# An antibody interface on purine nucleoside phosphorylase

An arginine stands out from a helix of this bacterial purine nucleoside phosphorylase, beside a surface rich in alanine and glycine. The binder facing it is an antibody Fv, with its heavy and light chains each numbered sequentially. Every structure and every effect on binding described here comes from computation rather than experiment.

Target: MERILVSACLMGRKVRYDGGAKTSSDAWLAGWREEGRLVPFCPEVSGGLPVPRPAAEIEGGAGGAAVLAGAARVLATDGSDVTAEFLAGARGALAVARAHGIRMAVLKEGSPSCGALAVYDGTFQGRKLPGQGVTTALLEQHGIRVFSEEQVPEAAGYLRTLET

Starting design: VH: QVQLQQSGPGLVKPSGTLSLTCAVSGASISSVALWSWVRQSPGRGLEWIGGIWHDGFAEYSPSLKSRVTMSVDQPKNQFSLHLTSVTAADTAVYYCARTDRGKDYWGQGTLVTVSS VL: DIQLTQSPSSLSVSVGDRVTITCRASQAIYNNLAWYQQKPGKAPKLLLYAASKLASGVPSRFSGSGSGTDFTLTISSLQPEDFATYYCQHFYYGQFFGGGTKVEIK

Modelled complex:
Amino acid sequence: MERILVSACLMGRKVRYDGGAKTSSDAWLAGWREEGRLVPFCPEVSGGLPVPRPAAEIEGGAGGAAVLAGAARVLATDGSDVTAEFLAGARGALAVARAHGIRMAVLKEGSPSCGALAVYDGTFQGRKLPGQGVTTALLEQHGIRVFSEEQVPEAAGYLRTLET
Amino acid sequence: QVQLQQSGPGLVKPSGTLSLTCAVSGASISSVALWSWVRQSPGRGLEWIGGIWHDGFAEYSPSLKSRVTMSVDQPKNQFSLHLTSVTAADTAVYYCARTDRGKDYWGQGTLVTVSS
Amino acid sequence: DIQLTQSPSSLSVSVGDRVTITCRASQAIYNNLAWYQQKPGKAPKLLLYAASKLASGVPSRFSGSGSGTDFTLTISSLQPEDFATYYCQHFYYGQFFGGGTKVEIK
């Protein structure tokens, strides 16, 4: 049975920067939870960030791959540099994925760690650019396919390819 | 100001191990940064070999990862490259480097020749 | 692997000319692209990062544009010190350099 790494906040855990959750009502996720295939993880908390915490964005309109290449930092609204924590969280996600033989993930869209399709542009003005979060970029660079909560039907299709 | 100074032998026998060290001054190797190695040859141009983070986590070029390792020596403020089982195709100028938010730092370059 | 193709491979130009160099990625890489300048016998020097952001100390005659697959480096008015080889580099799914563009005196 294939395991799926999932953002903890989508499973109801209160680990977002504002102390909240983004619990999903998606039927596929509920079914996968009942099958016992979901492995919840929060890269930012695992990487040492508190709850609540200042919001963070990747600087300069860059994405997660730039952070992994040493070319950009992750900055919080208070000006603090949280790059080390984001890197540790991404590596923690990869380690958990490898320990469970995980080949796919469903992560929270729009997050500087977990965004699959878009990330904020570093201006803290609610503007997004196409791109990936730090954790998403690392997982995909190591062959783990990442979908967001906006792509659950696609994730379900991919899961079928792994199990047939 | 950050400076990178390379050291290591310029001649390596085939099937041997290429070993280079980069000494860092003006910054701590423990700062949050990716410390990289790049090589350049007439036949392949510029090639990223890999990089190692301040905490020892390393990423390697897919084409080289079976033969390459990197390490950080925090007491000496240095990072190192090891490339095993070398052939003539590994003859190149080797650079250590670091990029940090729109600024780059490079070592002076070391020509390594693989020859009997 | 995501390949980078630079065009042209070389240019013969005069001081004061506007120079345009292109870099095409085989797949979309967002803005995960840098430009480097290299003079003979020297290490590369960063010019631009994140496709369009000017590196520290780089003159404003250098500019970059593009996202996705097609990227451009422009020198608005070439200076004598700008004769060099220019490389693009991506850091999306690994790190790879383009083949280079040699800018030489006419």

That arginine, target R91, initially meets heavy W53, D55 and F57. The light chain lies across the target's small residues between G60 and A69 and reaches Q132, E140 and Q141. Each trial is made on, and compared with, the best design so far, called the baseline.

## The heavy and light CDR2 loops

Trial 1 combines heavy F57Y with light A50H, and the modelled interface improves. Heavy Y57 rests against target R91 as phenylalanine did, while heavy W53 loses that contact. Light A50 only grazed target G60, whereas the larger histidine reaches A62 and A71. Light K53 trades packing on target G60 for a hydrogen bond to its backbone. Neither change can be credited alone, and both enter the baseline.

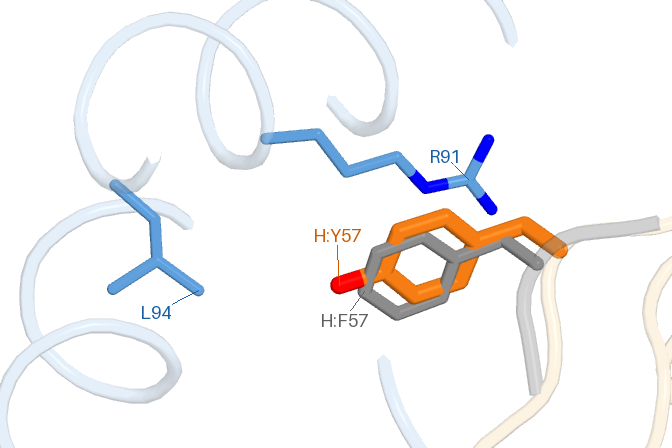
Heavy F57Y beside target R91 and L94, with the old side chain gray, the new one orange and target residues blue. Dashes in these pictures mark polar contacts in a single prediction; some don't hold up in repeat predictions, and the text doesn't count them.

Trial 2 makes heavy Y57L, and the modelled interface deteriorates sharply. Tyrosine lay against target R91, but with leucine no reliable pose emerges. A flat ring may suit arginine's long chain and planar tip better than a branched aliphatic group does. Tyrosine stays.

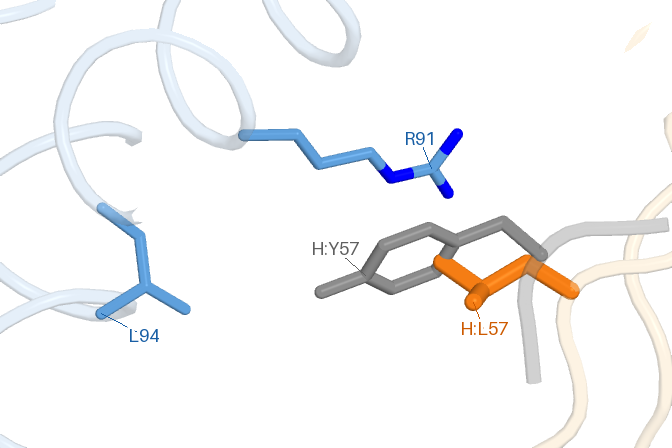
Heavy Y57L near target R91 and L94.

Light H50N, in trial 3, leaves the modelled interface about level. Asparagine keeps histidine's contact with target A62, gives up A71 and hydrogen-bonds to the backbone of G60, while light F91 picks up target A65. The exchange seems even, and the baseline retains histidine.

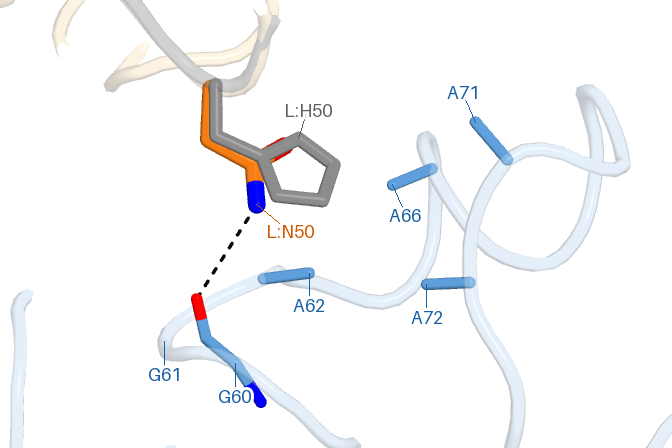
Light H50N among target G60, G61, A62, A66, A71 and A72.

With heavy W53V in trial 4, the modelled interface deteriorates severely. Tryptophan covered target L68, G70 and L87; the valine design cannot be placed with confidence. Valine is probably too small to span this nonpolar patch, and the change is dropped.

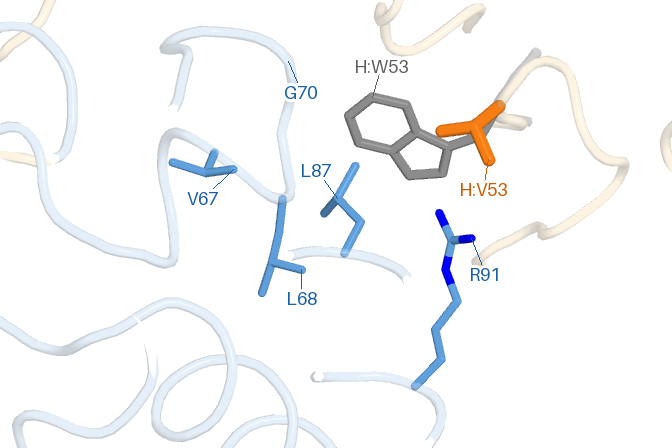
Heavy W53V facing target V67, L68, G70, L87 and R91.

## The CDR3 loops and light CDR1

Trial 5 introduces light F91Y, which improves the modelled interface. Both rings sit on target A66 and A69, whose small methyl groups allow a close approach. Elsewhere, light Y93 hydrogen-bonds to target E140, and light K53 returns from hydrogen bonding to packing on target G60. The added hydroxyl has no evident partner, so the benefit may be indirect. Light Y91 joins the baseline.

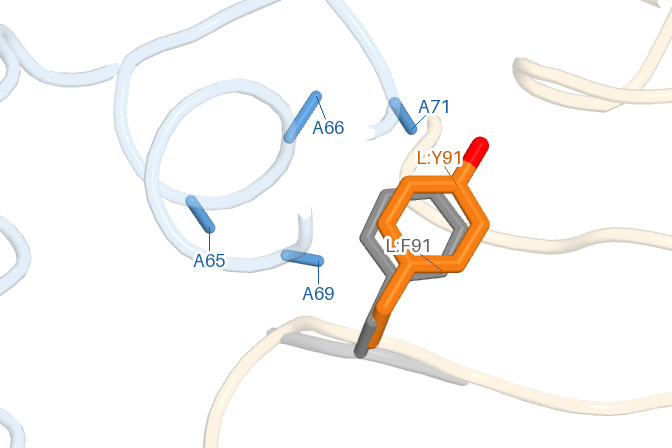
Light F91Y over target A65, A66, A69 and A71.

In trial 6, heavy D104T makes little difference to the modelled interface. Neither side chain consistently touches the target. Gains elsewhere, including a hydrogen bond from heavy E59 to target H142, are accompanied by lost packing at light Y30 and K53. Aspartate is kept.

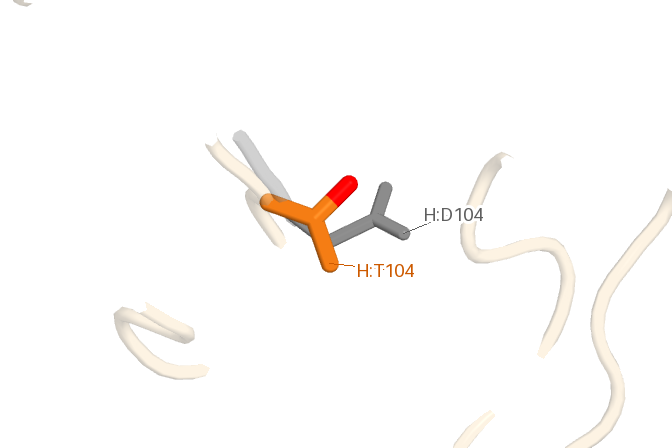
Heavy D104T, with no target residue close enough to be drawn.

The change in trial 7 is light Y30K, and the modelled interface deteriorates. Tyrosine lay along target P130, G131 and Q132, which lysine merely brushes. Light N31 also loses its hydrogen bond to the backbone of target G61. A flexible, charged chain seems a poor substitute for a ring against proline and glycine, and the baseline stands.

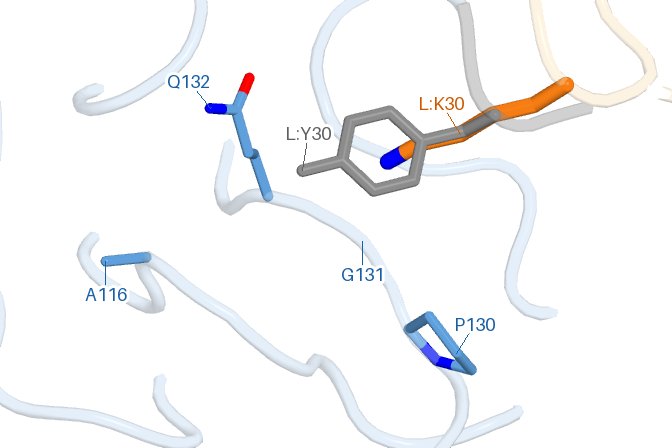
Light Y30K beside target A116, P130, G131 and Q132.

Trial 8 pairs heavy Y57I with light Y30H, and the modelled interface deteriorates greatly. Isoleucine still touches target R91, but histidine has no lasting hold on the target loop that tyrosine covered. Light N31 again loses its hydrogen bond, and new contacts from light Y91 and Q95 to target A71 and A69, respectively, do not compensate. Either change could be responsible, since both positions have already proved sensitive. Neither is kept.

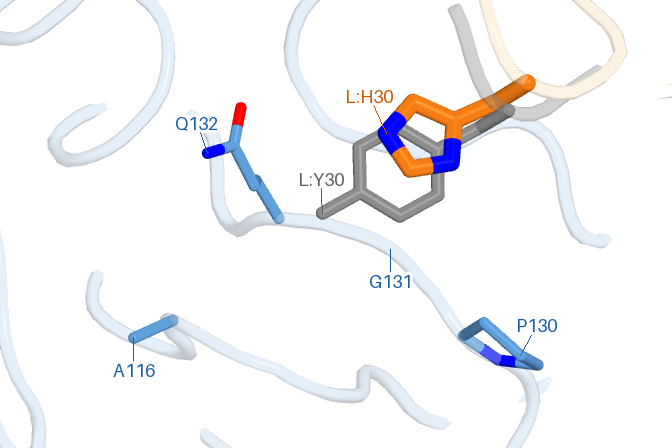
Light Y30H near target A116, P130, G131 and Q132.

## Opposite the target's arginines

Under heavy Y57W, in trial 9, the modelled interface holds steady. Tryptophan preserves the packing on target R91 and extends to L94, and heavy E59 bonds to target H142. Set beside leucine's result, this suggests that aromatic character matters here, while extra size adds little. Tyrosine remains.

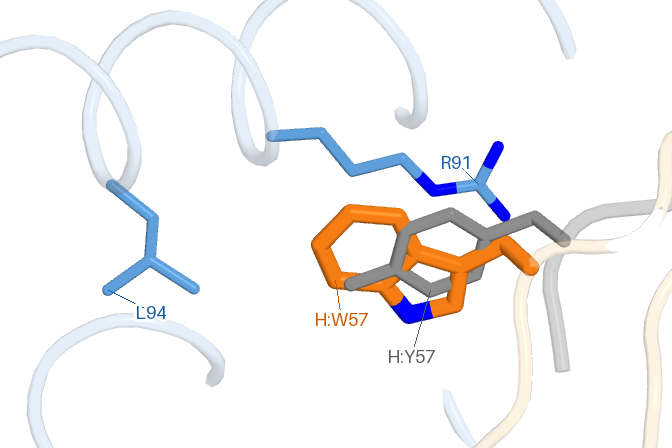
Heavy Y57W against target R91 and L94.

Trial 10 makes heavy R101W, and the modelled interface is essentially unchanged. Both side chains lie against target E59 and R73. Tryptophan removes a positive charge from beside target R73, but also from beside the negative E59, so the effects may cancel. The baseline keeps arginine.

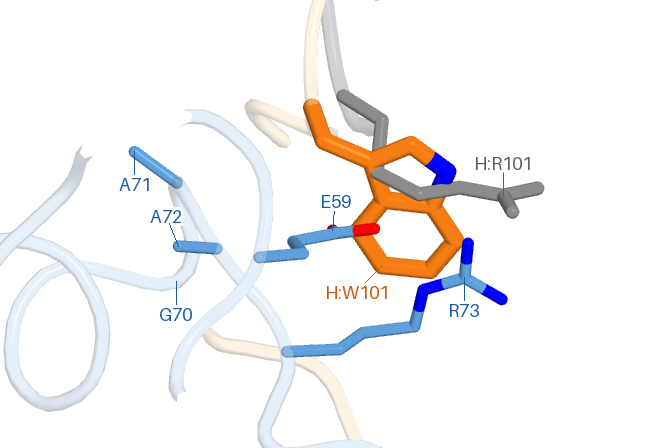
Heavy R101W beside target E59, G70, A71, A72 and R73.

## Around the light and heavy CDR3 loops

Trial 11 brings light Y92L, and the modelled interface improves. Tyrosine packed on target A65 and Q132, hydrogen-bonding to Q132 and, through its own backbone, to Q141. Leucine makes only glancing contact with A65 and Q132, and light Y93 loses its bond to target E140. However, heavy E59 now hydrogen-bonds to target Q141 and H142, and heavy W53 regains target R91. The local contacts do not explain the gain; perhaps the smaller side chain lets the heavy chain settle more favorably. Leucine is carried forward.

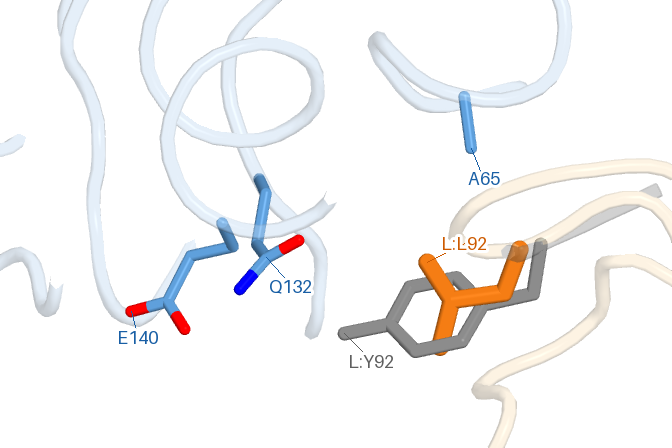
Light Y92L near target A65, Q132 and E140.

Heavy D100P follows in trial 12, with no appreciable effect on the modelled interface. Aspartate formed a salt bridge with target R73, whereas proline packs on A71. Heavy R101 also shifts from target E59 to A71, while heavy W53 loses target R91 and heavy E59 loses target H142. New packing may offset these losses, so the salt bridge appears replaceable. Aspartate stays.

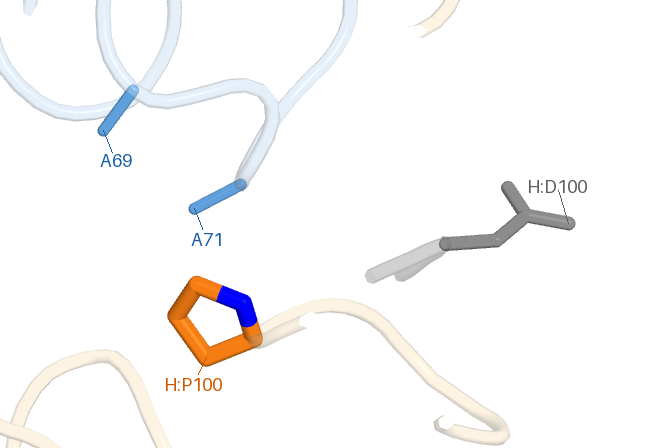
Heavy D100P near target A69 and A71, with the old binder laid onto the new pose.

With light Y30V in trial 13, the modelled interface deteriorates. Valine reaches target P130 but not G131 or Q132, and the restored bond between light Y93 and target E140 does not make up for it. Taken with the lysine result, this suggests that the loop favors a broad side chain that lies flat along it. The change is discarded.

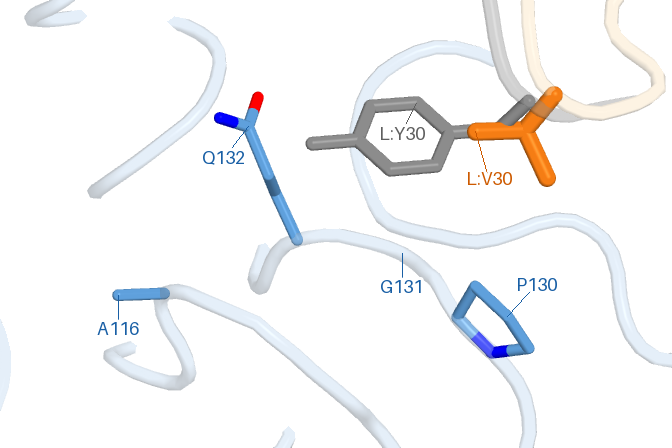
Light Y30V beside target A116, P130, G131 and Q132.

Trial 14 reverses a charge with heavy R101E, and the modelled interface deteriorates drastically. In the current baseline, arginine packs on target E59 and R73 and forms a salt bridge with E59. The glutamate design adopts a different pose, with that residue against target L117 and near the like-charged E150. Since neutral tryptophan was tolerated, repulsion from target E59 is a likelier cause than loss of the positive charge alone. Arginine is retained.

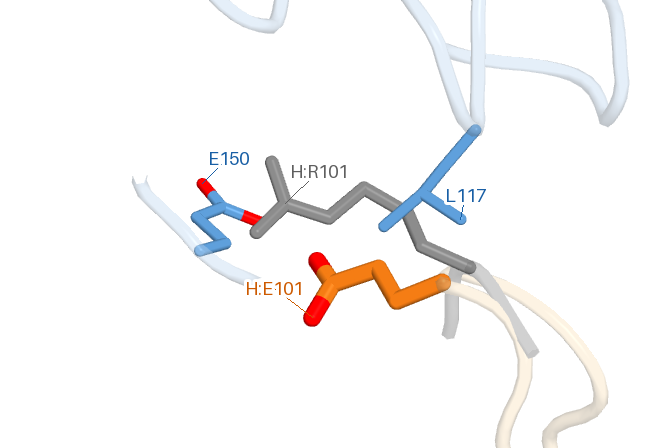
Heavy R101E near target L117 and E150, with the old binder laid onto the new pose.

## The whole interface

The best design is that of trial 11, carrying heavy F57Y and light A50H, F91Y and Y92L. Its modelled interface is far better than the starting one and is predicted with confidence.

Final design: VH: QVQLQQSGPGLVKPSGTLSLTCAVSGASISSVALWSWVRQSPGRGLEWIGGIWHDGYAEYSPSLKSRVTMSVDQPKNQFSLHLTSVTAADTAVYYCARTDRGKDYWGQGTLVTVSS VL: DIQLTQSPSSLSVSVGDRVTITCRASQAIYNNLAWYQQKPGKAPKLLLYHASKLASGVPSRFSGSGSGTDFTLTISSLQPEDFATYYCQHYLYGQFFGGGTKVEIK

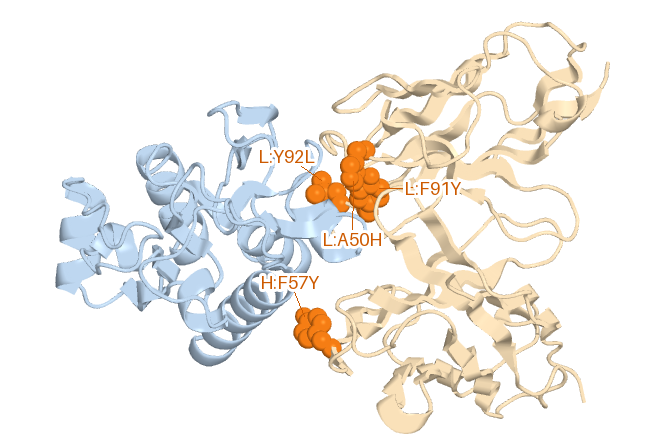
The final complex, with the target pale blue, the binder pale orange and side chains that differ from the start as orange spheres.

The predictions favor aromatic rings on this target's nonpolar and flat surfaces: tryptophan at heavy 53 over target L68, G70 and L87; tyrosine or tryptophan at heavy 57 against target R91; tyrosine at light 30 along target P130 to Q132; and tyrosine at light 91 over target A66 and A69. At light 92 they prefer leucine to tyrosine, despite its sparser contacts.

Polar contacts accompany these rings, with heavy D55 pairing with target R91 and heavy E59 bonding to target Q141 and H142, though neither is changed in any trial. There is latitude at light 50 (histidine or asparagine), heavy 100 (aspartate or proline) and heavy 101 (arginine or tryptophan). The predictions argue against valine at heavy 53, leucine at heavy 57, lysine or valine at light 30, and a negative charge at heavy 101, opposite target E59.